Scientist: The target is a restriction endonuclease domain-containing protein: MNKRTRDEYGGRKDLQDAGWRVQQQDAIAFNEGSESTQHLIAKTLVANELRDRGYRIDTEVEKEGVGEIDVVAYGKGEPPFAVEVETNPTEDVVSDKLHRYYEGEPYCECYVLDVDELPDSITAAQEWVEAQL

The starting design is a 92-residue minibinder: MSERVLELAEEVREAEAELERRVQRLIEENARSPDDDISLRELARFIERVVGKARRAKRAFRRGLEGDDEEAFERYKETLLEAVEELEEALQ

The two are predicted to dock like this:
């Protein structure tokens, strides 16, 4: 097993051991709840960019009683990290999400993206996502 | 649950997965096509129309599931495949 495969396995396994449900592949899953189409597009652009950088990703990673993670990225010999896609997040929403990640559930870095800041051109939106990560 | 209904349930799940893959591919291809810079609103409106049709069919399917299971699966599968076809045309 090469180093890249081992690092990827460790990050996903750590989440699974902590009780998170992961899909075990590079897939973008629809949120079965009230997901706006704009949220779905933003999540897809994030996943596309991270895959282009060589990360493996999971979407809609969830744990009962805690919440749901929009995108988690693994690999490249780096600690795993998360990207949350929010519609006009308030300071409290951002603070609560960062508190969860930095205080241990899951313990990893987190980026929070505001979907309302996406440019109205799909190619410009992809460039914007690239700049945020 | 009959063997035919189990087969239809699997076919429905496969059609749902295909719809997801086609939507994701549509977004990916539009984001990577510098000569075809579509607006985010236009793309979202198109996806919402196609996906919304499938979501409404799923809700109707779940409400009717207590009746004739086989026909409900067939109707829902047909709606999913129509949505997949619509996305295939947009990808061409």
């Amino acid at each position: 097993m090469n180093k890249r495969t081992r690092d990827e396995y460790g990050g996903r396994k750590d989440l699974q051991d902590a009780g998170w449900r992961v899909q075990q592949q590079d897939a973008i899953a629809f949120n079965e709840g009230s997901e706006s189409t704009q949220h779905l597009i933003a999540k897809t652009l994030v996943a596309n960019e991270l895959r282009d950088r060589g990360y493996r990703i999971d979407t809609e990673v969830e744990k009962e009683g805690v919440g749901e993670i929009d995108v988690v990225a693994y690999g490249k010999g780096e600690p795993p990290f998360a990207v949350e896609v929010e519609t006009n997040p308030t300071e409290d929403v951002v603070s609560d999400k960062l508190h969860r990640y930095y205080e241990g559930e899951p313990y990893c870095e987190c980026y929070v993206l505001d979907v309302d800041e996406l440019p109205d051109s799909i190619t410009a939106a992809q460039e914007w996502v690239e700049a945020q990560l | 649950m009959s063997e035919r209904v189990l087969e239809l349930a699997e076919e429905v799940r496969e059609a749902e997965a295909e719809l997801e893959r086609r939507v994701q591919r549509l977004i990916e291809e539009n984001a990577r096509s510098p000569d075809d810079d579509i607006s985010l609103r236009e793309l979202a409106r198109f996806i919402e129309r196609v996906v919304g049709k499938a979501r409404r069919a799923k809700r109707a399917f779940r409400r009717g599931l207590e009746g004739d299971d086989e026909e409900a699966f067939e109707r829902y599968k047909e709606t999913l495949l129509e949505a997949v076809e619509e996305l295939e045309e947009a990808l061409q």

Where do they meet?

Colleague: Every structure and binding outcome here is computed, not measured. The binder's first two helices cover target Phe30 and a helix bearing Thr37, Ile41, Thr44, Asn48 and Asp52. Their connecting loop and the start of helix 2 pair backbone to backbone with target Asp120 and Ile122.

Scientist: The best design so far is our reference. In helix 1, Ala17 has no steady contact and Glu28 touches target Asn48. Does the A17Y, E28V mutant bind less well than the start?

Colleague: No, it is predicted to bind better and becomes the reference. Tyr17 grazes target Gln25 and Ala27, while Val28 still meets Asn48. An uncharged side chain may suit that spot, though either replacement could be responsible.

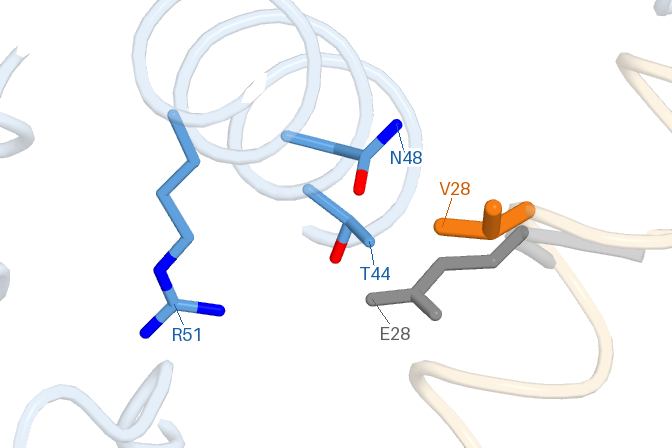
E28V near target Thr44, Asn48 and Arg51, with the old side chain gray, the new orange and target residues blue. Throughout, dashed lines are the polar contacts of just the one model drawn; only those that persist from model to model count as bonds in the text.

Scientist: In the loop, Pro34 brushes target Thr123, and Asp37 hydrogen-bonds to target Ser121, Ile122 and Thr123. Describe the effect of P34K with D37E.

Colleague: Predicted affinity holds steady, so the reference stays. Lys34 remains peripheral and Glu37 loses those bonds, suggesting they are dispensable.

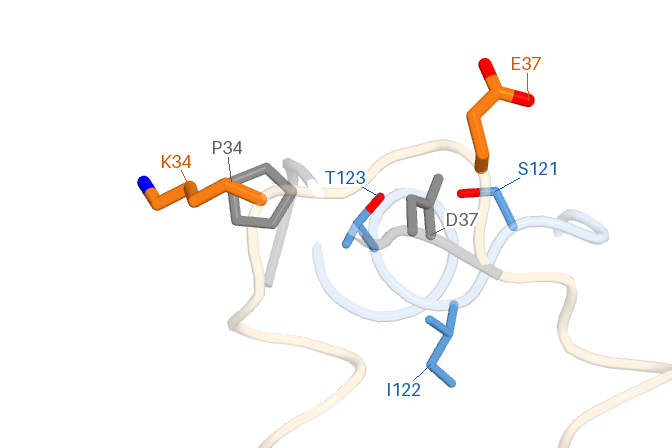
D37E and P34K beside target Ser121, Ile122 and Thr123.

Scientist: Glu20 touches target Phe30. Leu40, opening helix 2, meets target Ile41 and Leu118 and bonds to Asp120's backbone. Do E20L and L40P alter the hold?

Colleague: Yes, the modelled hold weakens greatly. Leu20 touches target Ile28 through Phe30, and Pro40 stays against the target loop but loses Ile41 and the backbone bond. Proline lacks an amide hydrogen to donate, a likely cause.

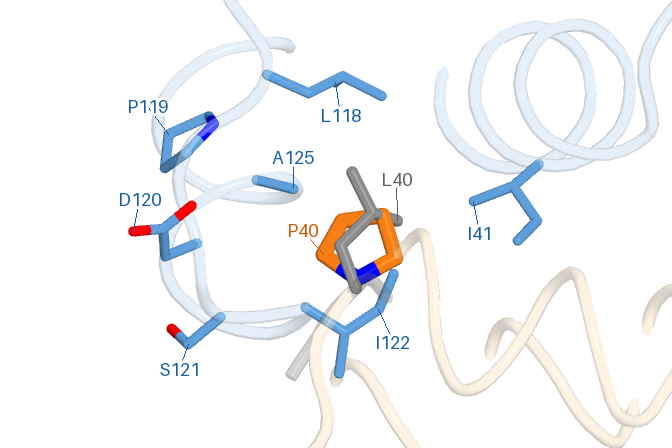
L40P among target Ile41, Leu118, Asp120 and Ile122.

Scientist: Ala31 touches target Gln126, Ile47 meets target Thr37 and Ile41, and Arg32 and Lys58 form salt bridges with target Asp52 and Glu32, respectively. Does the A31G, R32E, I47R, K58Y mutant bind less well?

Colleague: Yes, far less well by prediction, with no reliable placement on the target. Burying a charge while removing two salt bridges could explain that, but no replacement is isolated.

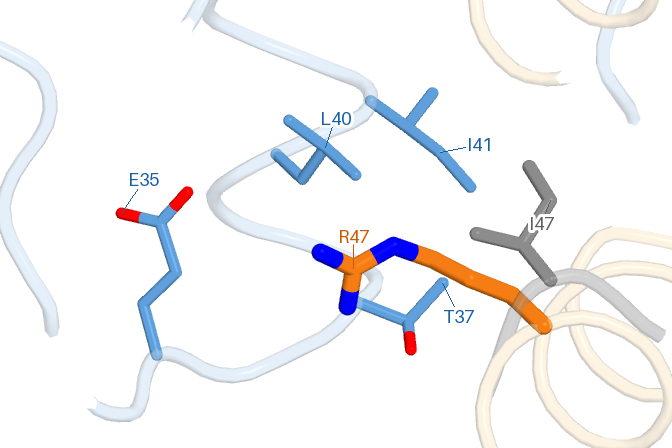
I47R near target Glu35, Thr37, Leu40 and Ile41.

Scientist: Val23 in helix 1 rests on target Phe30, and Arg62 in helix 2 pairs with target Glu32. What follows from V23K and R62P?

Colleague: Predicted affinity falls. Lys23 takes over the salt bridge and Pro62 makes no steady contact, while binder Leu19, Glu20 and Val51 all leave Phe30. A charge pair probably cannot repay that packing, and proline may strain the helix.

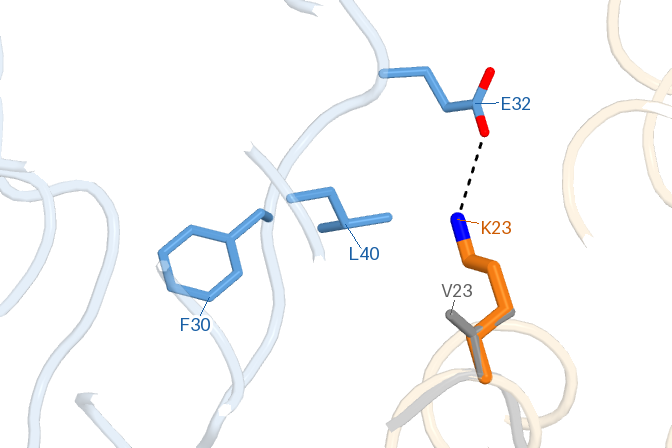
V23K near target Phe30, Glu32 and Leu40.

Scientist: Do A31P and D37T, replacing the residues against target Gln126 and Ser121 through Thr123, change the grip?

Colleague: Yes, the predicted grip is much weaker. Pro31 loses contact and Thr37 only skims target Ser121. Binder Arg32 loses its salt bridge, and binder Ile38 its backbone bond to target Ile122. Since position 37 tolerates glutamate, I suspect proline distorts the end of helix 1.

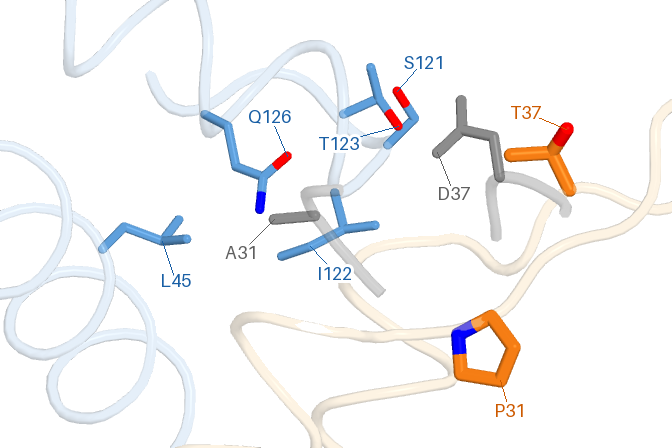
D37T and A31P near target Ser121, Ile122, Thr123 and Gln126.

Scientist: Val28 lies on target Asn48, and Arg32 pairs with target Asp52. Is binding poorer with V28F and R32E?

Colleague: Yes, predicted binding is far poorer. Phe28 keeps the Asn48 contact, but Glu32 has no partner. Putting an acid near Asp52 probably hurts, and the ring's bulk may contribute.

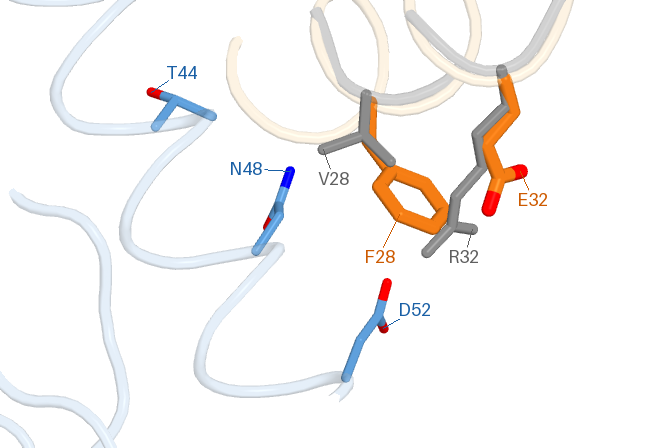
V28F and R32E facing target Thr44, Asn48 and Asp52.

Scientist: Describe what D37Y and L40Q do, given that both old residues hydrogen-bond to the target's Asp120 to Thr123 stretch.

Colleague: Predicted affinity is about unchanged. Tyr37 disengages, but Gln40 keeps the backbone bond and adds hydrogen bonds to target Gln38, Leu118 and Pro119. These may offset packing lost nearby.

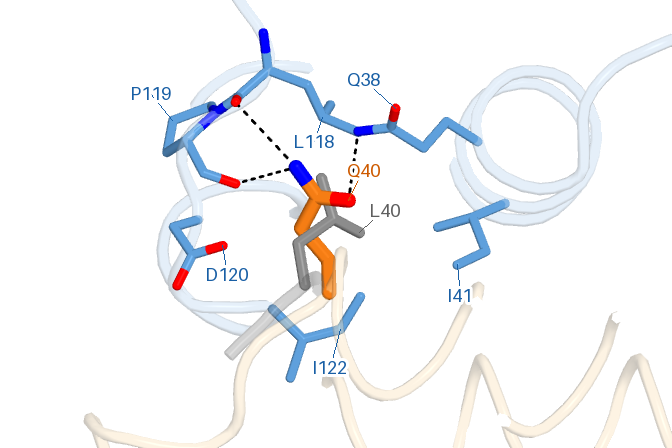
L40Q among target Gln38, Leu118, Pro119 and Asp120.

Scientist: Val12 in helix 1 and Glu85 in helix 3 make no steady target contact. With V12T and E85R, does the binder hold on differently?

Colleague: Not really; the computed hold is as before. The new residues also stay off the interface, which probably explains it.

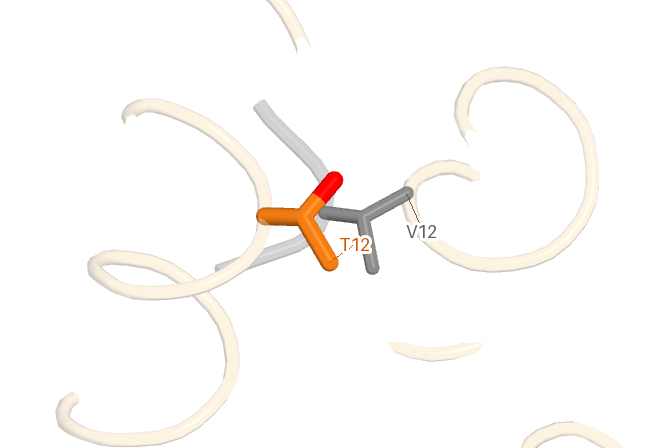
V12T, with no target residue close enough to draw.

Scientist: Binder Ile27, Leu40 and Leu43 converge on target Ile41, while Ser39 skims target Asp120 and Ser121. Does the I27F, S39A, L40F, L43A mutant bind less well?

Colleague: Yes, predicted binding drops sharply, and no convincing complex emerges. Two added rings and a shortened leucine plausibly spoil the fit of this hydrophobic cluster.

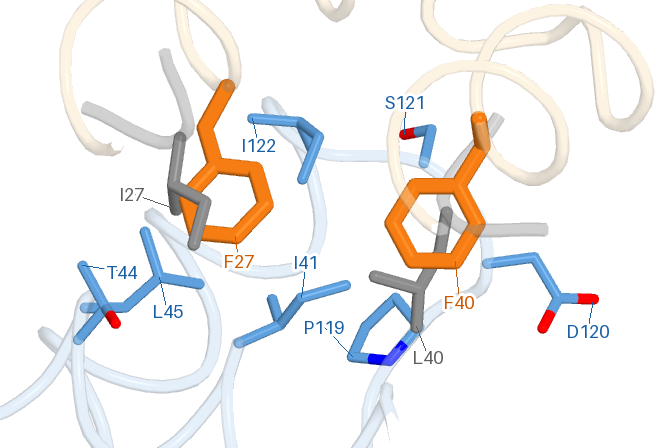
L40F and I27F near target Ile41, Thr44, Leu45 and Ile122.

Scientist: Ile27 spans target Ile41, Thr44 and Leu45, and Ser39 lies at the edge by target Asp120. How do I27L and S39K affect affinity?

Colleague: Predicted affinity falls. Lys39 stays marginal, whereas Leu27 misses Leu45 and binder Leu43 slips off Ile41. Isoleucine's branching may matter here as well as its hydrophobicity.

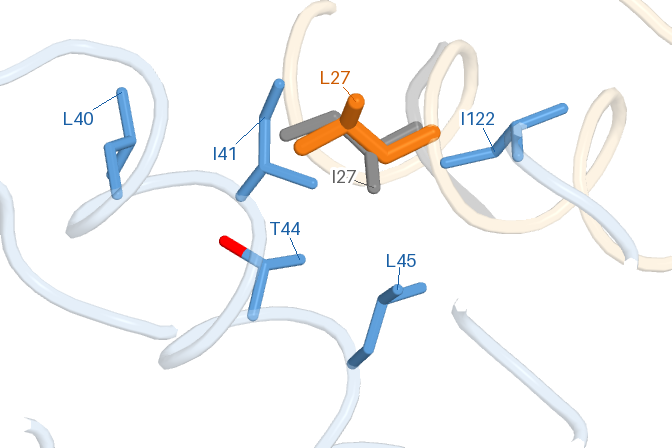
I27L against target Ile41, Thr44 and Leu45.

Scientist: Tyr17 lightly touches target Gln25 and Ala27, and Leu40 bonds to target Asp120. Does Y17E with L40P change the hold?

Colleague: Yes, the binder is predicted to lose hold. Glu17 makes no steady contact. Pro40 touches target Asp120 through Ile122 but again lacks the backbone bond and the packing on target Ile41, reinforcing the suspicion against proline.

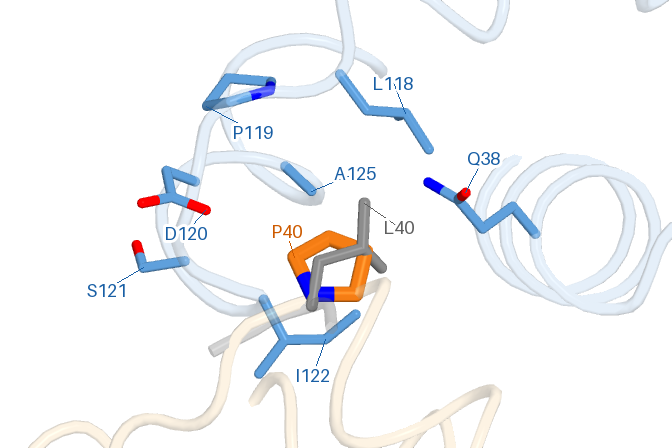
L40P beside target Asp120, Ser121 and Ile122.

Scientist: Near the end of helix 1, Asn30 touches target Ile122 and Ala31 touches target Gln126. Do N30Y and A31F weaken binding?

Colleague: Yes, severely in the prediction. Tyr30 retains Ile122, and Phe31 reaches target Leu45, Ile122 and Ala125. The contacts don't explain the loss, though crowding is possible.

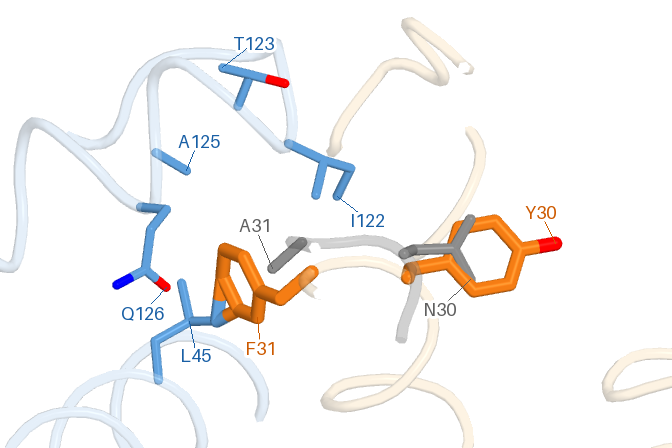
A31F and N30Y near target Leu45, Ile122, Ala125 and Gln126.

Scientist: Ala31 meets target Gln126, while binder Leu40, Ala44 and Ile47 together cover target Thr37 and Ile41. Describe the result of A31S, L40F, A44V and I47V.

Colleague: Predicted affinity declines. Ser31 keeps its contact, and Phe40 and Val44 both add target Gln38, but Val47 no longer reaches Ile41 and binder Asn30 leaves target Ile122. The redistributed bulk may seat helix 2 less snugly.

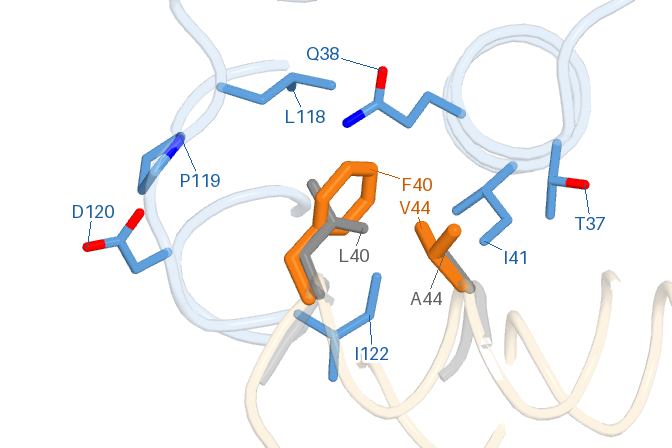
L40F and A44V near target Thr37, Gln38, Ile41 and Leu118.

Scientist: Gln24 bonds to target Ile28's backbone, and Glu48 to target Thr37. Asn30 touches target Ile122, and Leu40 target Ile41 and Leu118. Do Q24N, N30H, L40I and E48D alter the grip?

Colleague: Yes, the modelled grip improves, and this becomes the reference. All those contacts persist. Asn24 adds target Ala27, and Ile40 adds packing on target Asp120, Ser121, Ile122 and Ala125, plus another hydrogen bond to Asp120. Filling that pocket may help, but the four replacements share the credit.

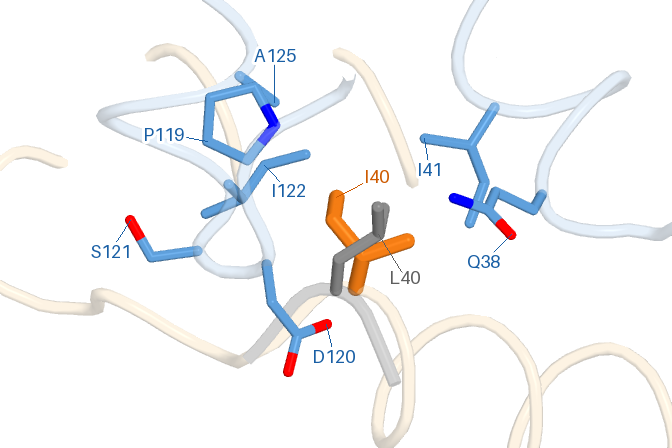
L40I among target Ile41, Asp120, Ser121, Ile122 and Ala125.

Scientist: N24Q and V28E restore two starting residues, where Asn24 bonds to target Ile28 and Val28 meets target Asn48. Does this mutant bind less well?

Colleague: Yes, it is expected to. Gln24 touches Ile28 without the hydrogen bond and loses target Ala27, while Glu28 still meets Asn48. The shorter amide, the uncharged valine or both may fit better.

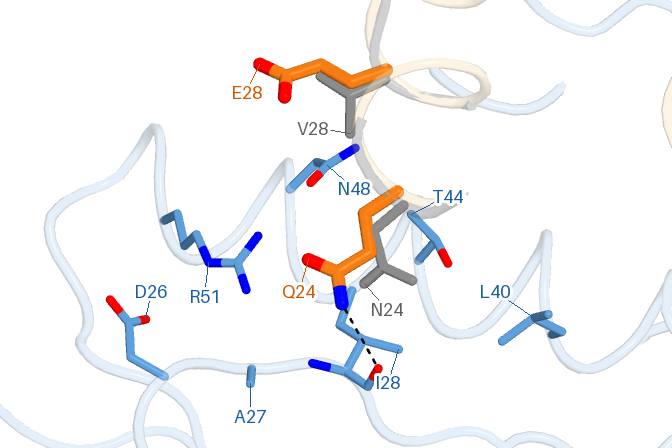
N24Q and V28E near target Ala27, Ile28, Thr44 and Asn48.

Scientist: Glu20 lies on target Ala29 and Phe30, close to target Glu60. Leu80 in helix 3 has no steady contact. What do E20N and L80S do?

Colleague: Predicted affinity rises, giving a new reference. Asn20 hydrogen-bonds to Phe30's backbone, and binder Arg55 and Lys58 gain bonds to the same target loop. Ser80 stays off the interface, so trading charge repulsion for a hydrogen bond is the likelier cause.

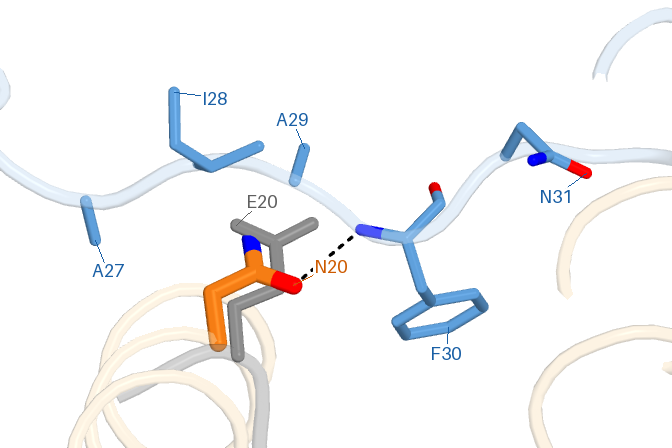
E20N along target Ile28, Ala29, Phe30 and Asn31.

Scientist: Binder Leu19, Val28 and Ala31 touch target Phe30, Asn48 and Ile122, respectively, and Arg55 spans target Phe30 through Glu32. Is the hold different with L19Y, V28I, A31G and R55S?

Colleague: Yes, the predicted hold loosens. Ile28 adds target Thr44, but Tyr19 leaves Phe30, Gly31 scarcely reaches Ile122, and Ser55 only hydrogen-bonds to Glu32. Binder Asn20 also loses its bond. Thinner coverage of Phe30 and Ile122 may be responsible.

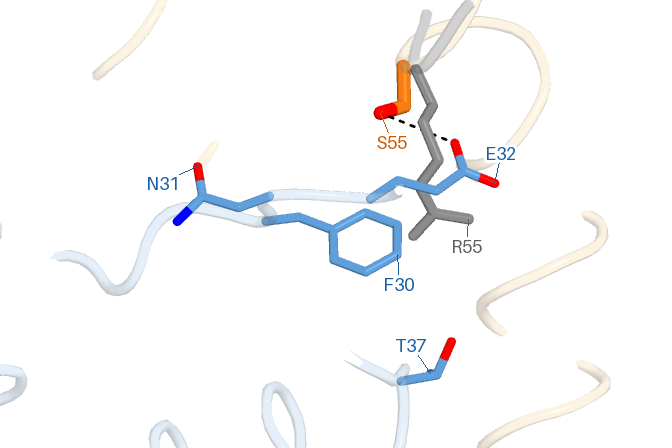
R55S near target Phe30, Asn31, Glu32 and Thr37.

Scientist: Which design comes out best overall?

Colleague: The one carrying A17Y, E20N, Q24N, E28V, N30H, L40I, E48D and L80S, which has a confidently modelled interface and far better predicted binding than the start: MSERVLELAEEVREAEYELNRRVNRLIVEHARSPDDDISIRELARFIDRVVGKARRAKRAFRRGLEGDDEEAFERYKETSLEAVEELEEALQ

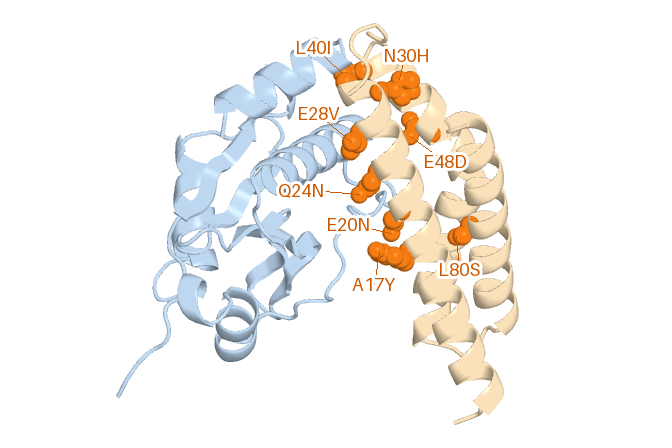
The final complex, with the target pale blue, the binder pale orange and side chains that differ from the start as orange spheres.

Scientist: What does this target want from a binder?

Colleague: The replacements come in groups, so individual preferences are inferences. The predictions favor closely fitted aliphatic side chains around target Ile41, supplied by binder Ile27, Ile40, Leu43 and Ile47. Position 40 tolerates glutamine in one mutant, but seems to need its backbone bond to target Asp120.

Along the target's Ile28 to Glu32 loop, they favor short neutral amides at binder positions 20 and 24 to bond with the backbone, leucine at 19 against target Phe30, and long basic side chains at 55, 58 and 62 around target Glu32. Further along helix 1, they favor binder Val28, a small Ala31, and Arg32 opposite target Asp52.

They argue against proline at binder positions 31 and 40, acids at 20 and 32, positive charges at 23 and 47, and phenylalanine at 27, 31 and 40, even where a ring adds contacts.